# Minibinder design against a bacterial putative pre-16S rRNA nuclease

The target is a putative pre-16S rRNA nuclease from bacteria.

Target sequence: MTGYIILDNFTKYNKKNLLAIDYGQKVIGLALFCPGRDPFPLPAGRIINKDEDQVIKDLQSFIDEEFVEVIILGIPHLLDGTVTKMTIKMLDFGTNLKANFPTLEVVYQDETLTTFEAEDRMKKDPRYNFKVNPKEIDALSAVIILEDFIGKK

Starting binder sequence: MSEKREKYFKKARERIGPLFYEAKSLEELEAIANRFLRQAIESGNPDKIEAIKELYEEVKEEFLKLLKNQ

The predicted pose of the binder on its target:
């Protein structure tokens, strides 16, 4: 027996088109990845979060164009497990996603402090001139959600 | 082919084309196509539906040629 394979998300979702969503109050960040096809997750822009019906329409267009099969929605948790108002809003958004995209799988990913990690990454990366770029931070946060999702065992 | 259908064909080739080229049988090719057709039909997107069908027929033709060379 060549080893005992533990089903991780890279294997479970291999060759599926994944969309990670970083749901923010003002802006929703997007990232795409197909494990086993793409070398790494890529930022995929952002959507203005002003009207949830319009957000759903924008997502439907994006999902159609990119052949998305699985949505990974980042959900922050406090260290003690306490649920915040923002966490509740993000869970409500997840319910709305499932209702509007019934053929898609929606998976939650625990992502506390993804914005902080994105800022730190930009400050250490020559591709971002070692500076935080407010226009790209939300999409990079979605990339981090995807990286955590596929890298966890 | 309409401009919108051509857009979806290019995207289908990019996003699902590699899955088709890994298929080992006609049954697998058809299953891949149906996997994405289900979503396109439910979204009510006729240009995407036709793009998926067109890509499937192109790949199927290539696959059948390989079988004849065996």
């Amino acid at each position: 027996m060549t080893g005992y394979i533990i089903l991780d998300n890279f294997t479970k979702y291999n060759k599926k088109n994944l969309l990670a969503i970083d749901y923010g109050q003002k802006v929703i960040g997007l990232a795409l990845f197909c494990p086993g096809r793409d070398p790494f997750p890529l930022p995929a822009g952002r959507i203005i979060n002003k009207d949830e019906d319009q957000v759903i329409k924008d997502l439907q267009s994006f999902i159609d164009e990119e052949f998305v099969e699985v949505i990974i929605l980042g959900i922050p948790h406090l260290l003690d497990g306490t649920v915040t108002k923002m966490t509740i809003k993000m869970l409500d958004f997840g319910t709305n996603l499932k209702a509007n995209f019934p053929t898609l799988e929606v998976v939650y990913q625990d992502e506390t402090l993804t914005t902080f990690e994105a800022e730190d990454r930009m400050k250490k990366d020559p591709r971002y001139n070692f500076k935080v770029n407010p226009k790209e931070i939300d999409a990079l946060s979605a990339v981090i959600i995807l990286e955590d999702f596929i890298g966890k065992k | 082919m309409s401009e919108k259908r051509e857009k979806y064909f290019k995207k289908a080739r990019e996003r699902i084309g590699p899955l088709f080229y890994e298929a080992k049988s006609l049954e697998e090719l058809e299953a891949i196509a149906n996997r994405f057709l289900r979503q396109a039909i439910e979204s009510g997107n006729p240009d995407k539906i036709e793009a998926i069908k067109e890509l499937y027929e192109e790949v199927k033709e290539e696959f059948l040629k390989l079988l004849k060379n065996q």

All structures and binding effects here are computed predictions, not measurements.

## Step 1: Y8K and R15I

With Y8K and R15I, affinity is estimated to be far lower than that of the template, the best design so far, which stays in place. In the binder's first helix, Tyr8 packs against the target's Asp64 and Glu65. Binder Arg15 lies against target Phe67, forms a salt bridge with Glu66, and hydrogen-bonds to Asn17 and the Glu66 backbone. Isoleucine cannot make those polar bonds, but the variant has no reliable pose and neither swap can be blamed alone.

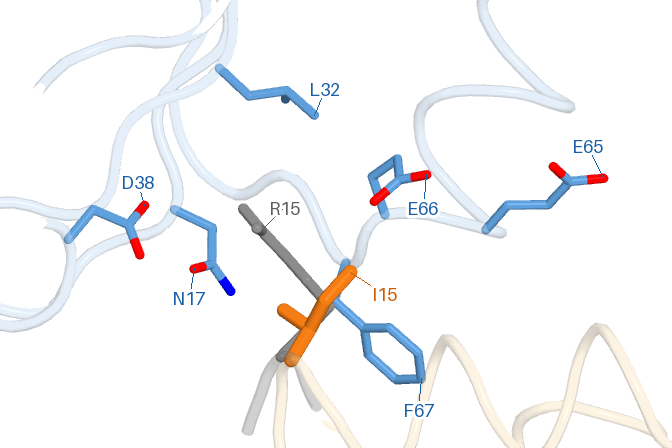
R15I overlaid on the earlier pose near target Asn17, Glu66 and Phe67, with the old side chain gray, the new one orange and target residues blue. The close-ups each come from a single predicted structure, whose polar contacts are dashed; some don't hold up in repeat predictions, and the text doesn't count them.

## Step 2: A12Y

A12Y is predicted to loosen the binder's hold greatly. Binder Ala12, in helix 1, sits against the target's Phe67. The variant cannot be placed with confidence, plausibly because a tyrosine ring does not fit where a methyl group does.

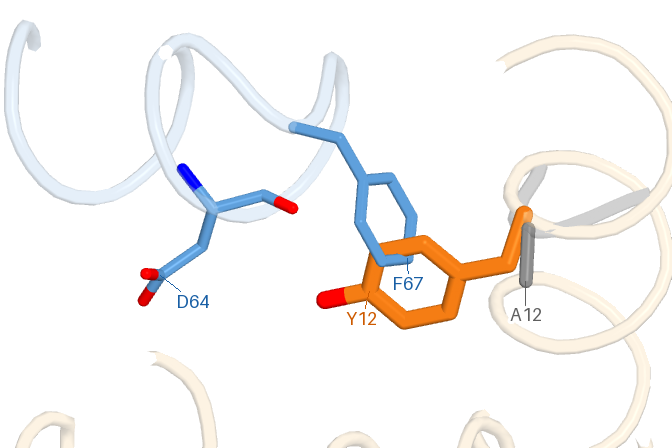
A12Y overlaid on the earlier pose, with target Asp64 and Phe67.

## Step 3: E22Q

E22Q registers as essentially no change in predicted binding, and the template stays. Binder Glu22, in helix 1, forms a salt bridge with Lys15 in a target loop. Glutamine hydrogen-bonds to that lysine and packs against it, which may make up for the lost charge in this template.

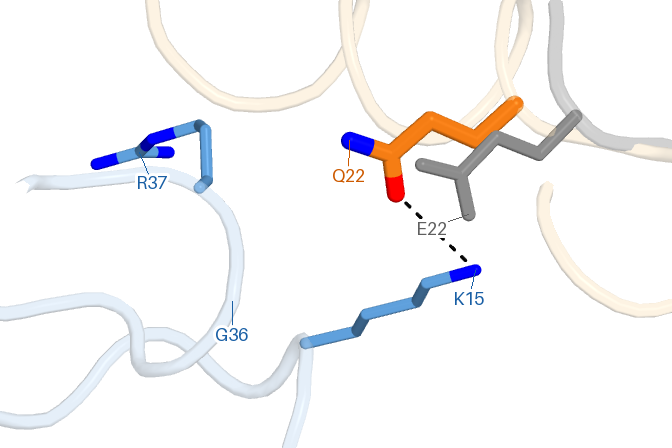
E22Q with target Lys15, Gly36 and Arg37.

## Step 4: R35Q

If R35Q is built in, the target is expected to find the binder about as tight a partner, so the swap is not kept. Binder Arg35, in helix 2, hydrogen-bonds to the target's Lys15 backbone and forms a salt bridge with Glu69. Glutamine retains only a hydrogen bond to Glu69, which appears sufficient here.

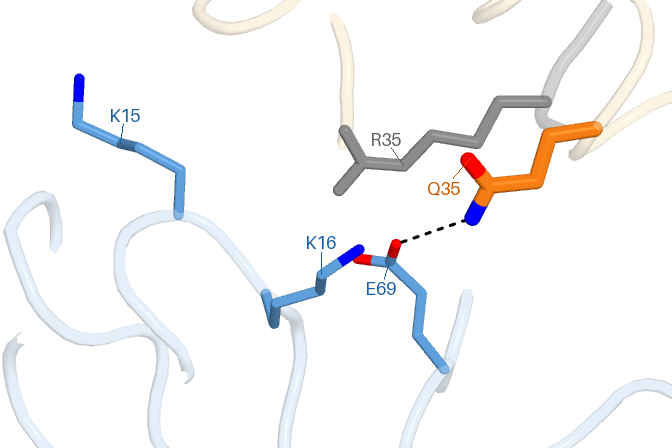
R35Q with target Lys15, Lys16 and Glu69.

## Step 5: A12F and R35W

The A12F and R35W variant's estimated affinity is far below the template's, and no dependable pose emerges. Phenylalanine may crowd the target's Phe67, as suspected for tyrosine, while tryptophan gives up the charge pairing with target Glu69. Their effects cannot be separated.

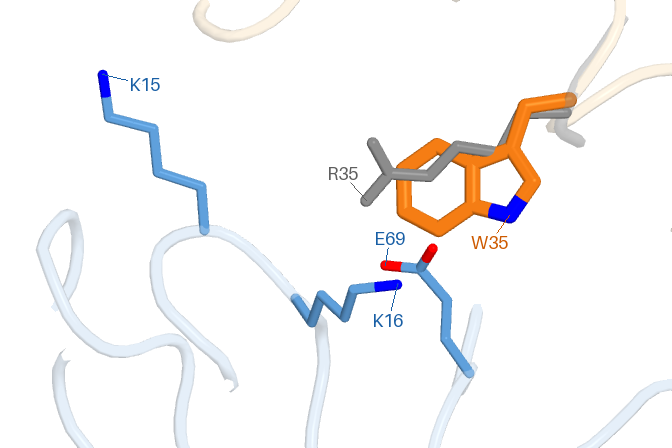
R35W overlaid on the earlier pose, with target Lys15, Lys16 and Glu69.

## Step 6: L66R

L66R tightens the predicted hold, and this variant becomes the template. Neither leucine nor arginine at this position in the binder's third helix touches the target steadily, so the contacts do not explain the gain.

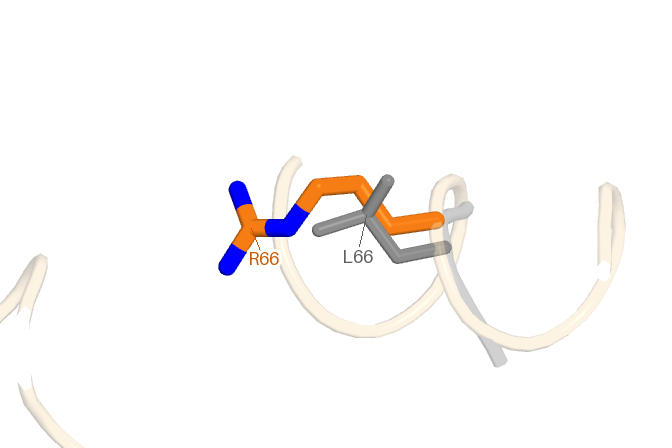
L66R, with no target residue close enough to draw.

## Step 7: I16V

I16V is a predicted regression from the template. Binder Ile16, in helix 1, rests on the target's Phe67. Valine is one carbon shorter and may cover the ring less well, though the variant's pose is too uncertain to confirm this.

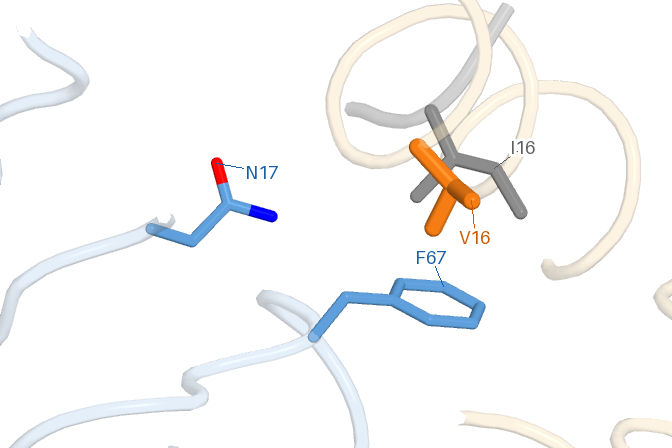
I16V with target Asn17 and Phe67.

## Step 8: K48L

With K48L, the target is expected to meet a much looser partner. Binder Lys48, in helix 3, packs against target Asp64 and Phe67, and engages Asp64 through a salt bridge and a hydrogen bond to its backbone. Leucine offers only the nonpolar part of that chemistry, a likely reason for the loss, and no credible pose is found.

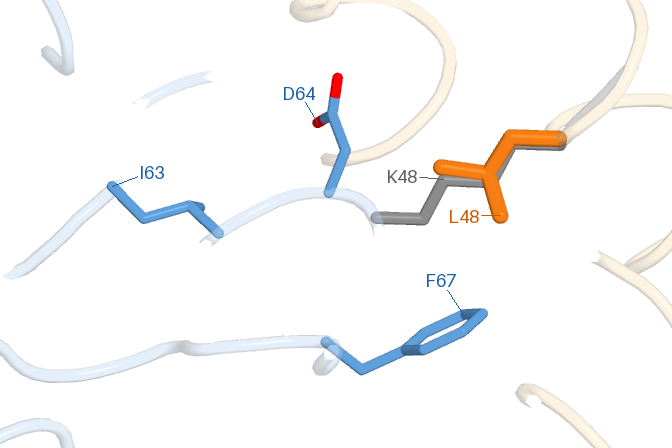
K48L overlaid on the earlier pose, with target Ile63, Asp64 and Phe67.

## Step 9: R15Y

The R15Y variant's affinity is estimated to be far lower than the template's, with no settled pose. Binder Arg15 pairs with target Glu66 and packs on Phe67, although it also lies near the like-charged Arg37. Tyrosine, like isoleucine earlier, cannot form the salt bridge, which suggests that this pairing outweighs any repulsion.

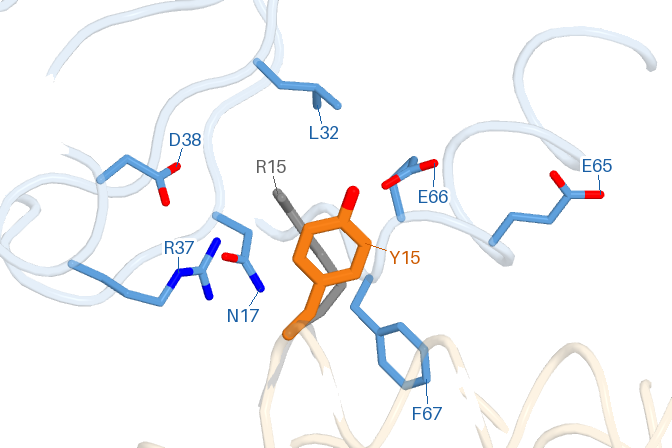
R15Y overlaid on the earlier pose, with target residues including Arg37, Glu66 and Phe67.

## Step 10: E22I and F36D

Together, E22I and F36D loosen the modelled hold sharply and leave the pose uncertain. Isoleucine removes the binder's salt bridge to target Lys15. Binder Phe36, in helix 2, packs on target Phe67 and Glu69, so aspartate would put a negative charge beside a nonpolar ring and another acid. Either swap could be responsible.

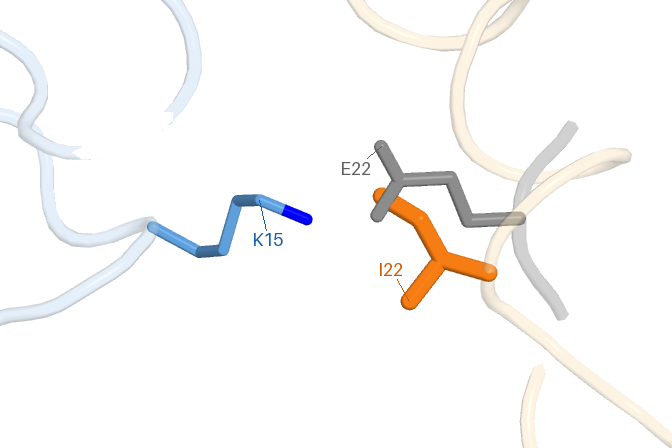
E22I overlaid on the earlier pose, with target Lys15.

## Step 11: Q39I

Q39I is a predicted improvement and joins L66R in the template. Binder Gln39, in helix 2, hydrogen-bonds to the target's Val68 backbone and packs on Leu104. Isoleucine gives up the hydrogen bond but packs on both Leu104 and Glu69. Nonpolar contact seems to suit this spot, even though binder Ile16 loses its contact with target Phe67.

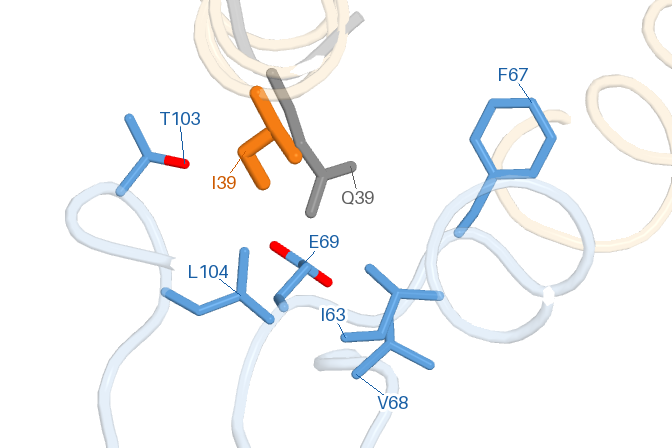
Q39I with target residues including Val68, Glu69 and Leu104.

## Step 12: E22K

If E22K is introduced, the binder is expected to be a far looser partner. Binder Lys22 still touches target Lys15, but the salt bridge gives way to a pairing of like charges, a probable cause. The binder's Ser43 and Lys48 also lose hydrogen bonds to target Asp64, while its Ile16 and Pro18 gain packing on target Phe67 and Arg37, respectively.

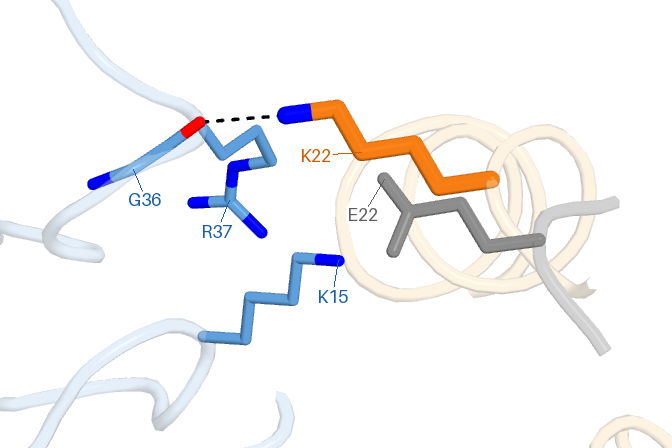
E22K with target Lys15, Gly36 and Arg37.

## Step 13: R35K

Estimated affinity with R35K falls far below the template's. Binder Lys35 keeps the salt bridge to target Glu69, but loses the bond to the Lys15 backbone and sits near the positive Lys16. Binder Ile39 comes off target Glu69, while Ile16 returns to Phe67. Glutamine also lacked the backbone bond and was tolerated in an earlier template, so a poorly placed charge is the likelier explanation.

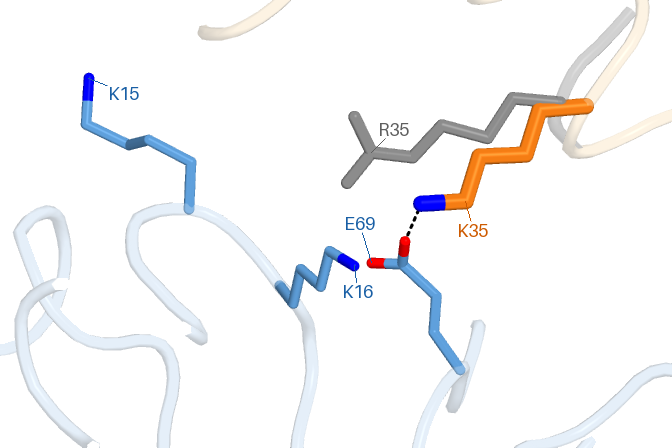
R35K with target Lys15, Lys16 and Glu69.

## Step 14: K10R and E42A

K10R with E42A gives a tighter predicted hold, and both enter the template. Binder position 10, in helix 1, has no lasting target contact with either side chain. Binder Glu42, in helix 2, packs on target Pro102 and Thr103 and hydrogen-bonds to the latter, whereas alanine only packs on Thr103. Binder Ile16 regains target Phe67. The contacts do not clearly explain the gain, and neither swap can take sole credit.

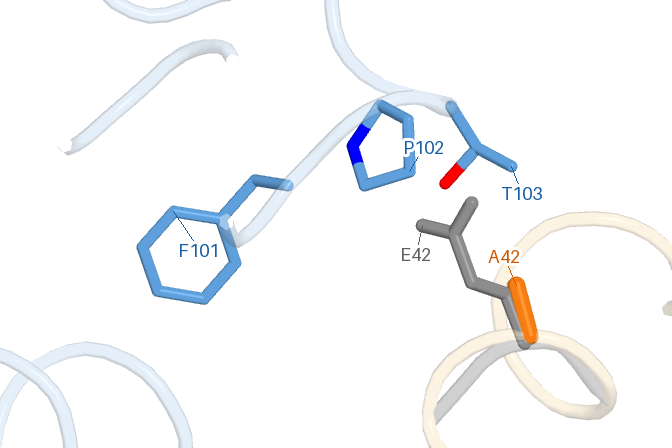
E42A with target Phe101, Pro102 and Thr103.

## Step 15: S43N

S43N is a large predicted regression. Serine and asparagine at this position in the binder's second helix both hydrogen-bond to target Asp64. However, binder Ile39 loses its packing on target Glu69, and Ala42 its packing on Thr103. The larger side chain may push this stretch of helix away.

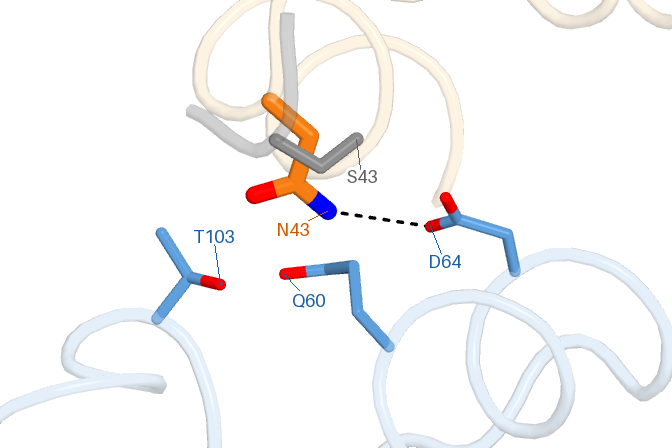
S43N with target Gln60, Asp64 and Thr103.

## Step 16: E22Q

If E22Q is placed in the current template, the target is expected to find it a much looser partner. A hydrogen bond again replaces the salt bridge to target Lys15, but without the packing seen in step 3, and binder Ser43 loses its bond to target Asp64. The contrast suggests that tolerance of a swap depends on the rest of the binder.

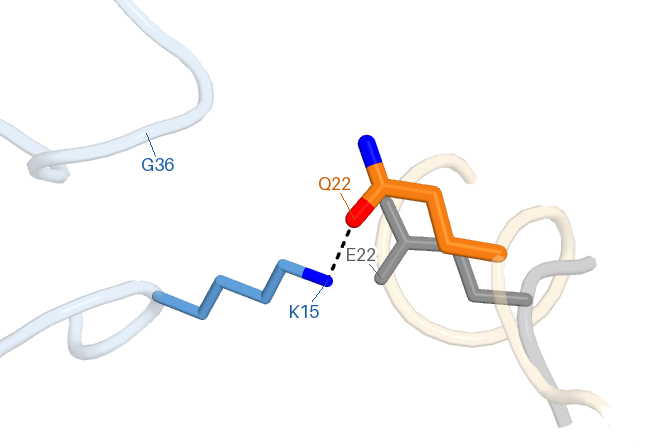
E22Q with target Lys15 and Gly36.

## Step 17: E61P

The E61P variant's affinity is estimated to be far lower than the template's. Binder position 61 has no steady target contact before or after, but proline tends to disrupt helices and may distort helix 3. Binder Ser43 loses its bond to target Asp64, while binder Arg15 gains a backbone hydrogen bond with target Asn17.

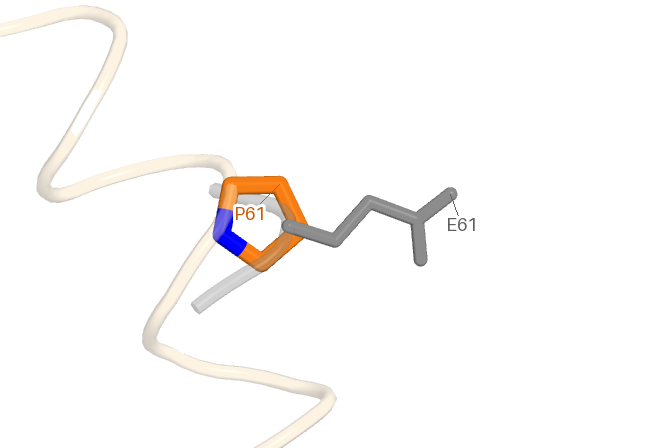
E61P, with no target residue near enough to show.

## Step 18: A12G and E50D

A12G with E50D loosens the predicted hold, and the template stands. Without alanine's methyl group, binder Gly12 only grazes target Phe67, and binder Ser43 loses its bond to target Asp64. Position 50, in the binder's third helix, makes no steady target contact in either form. Both new residues favor helices less than those they replace, so either may contribute.

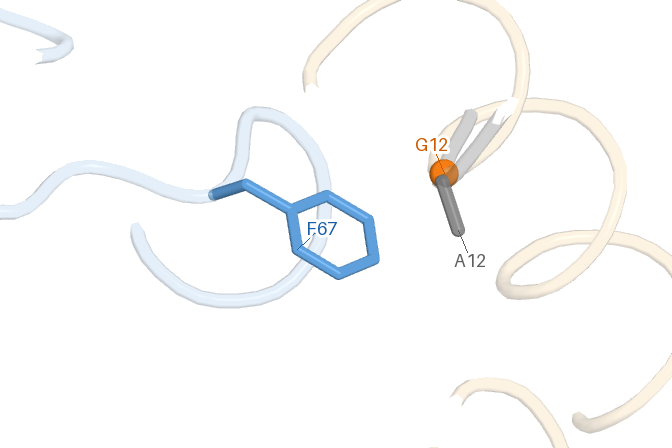
A12G with target Phe67.

## The resulting design

The best design is the step 14 template, carrying K10R, Q39I, E42A and L66R. It is predicted to bind far better than the starting binder, with a confidently modelled interface.

Final sequence: MSEKREKYFRKARERIGPLFYEAKSLEELEAIANRFLRIAIASGNPDKIEAIKELYEEVKEEFLKRLKNQ

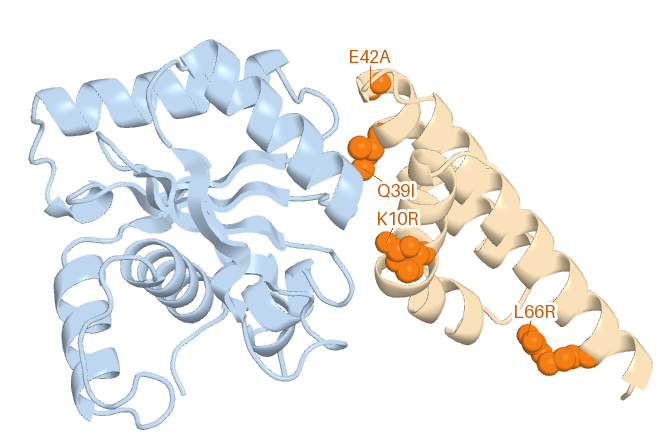
The final complex, with the target pale blue, the binder pale orange and side chains that differ from the start as orange spheres.

## What the target wants from a binder

The predictions favor a close fit around the target's Phe67, supplied by binder Ala12, Ile16, Phe36 and Ile52 and the long side chains of Lys11, Arg15 and Lys48. Alanine suits position 12, and isoleucine is preferred to valine at 16. On helix 2, they favor nonpolar isoleucine at 39 near target Glu69, and a small hydrogen-bonding serine at 43 facing target Asp64. Alanine at 42 and arginine at 10 are supported only as a pair, and the benefit of arginine at 66 is unexplained.

Around that core, the models favor complementary charges. Binder Lys7 pairs with target Glu65, Lys11 and Arg15 with Glu66, Lys48 with Asp64, and Arg35 with Glu69, while binder Glu22 meets target Lys15. The predictions argue against aromatic rings at binder position 12, losing the positive charge at 15 or 48, lysine at 22 or 35, asparagine at 43, and proline within helix 3. Glutamine at 22 is tolerated only in the starting binder, so the final design is best left with glutamate there.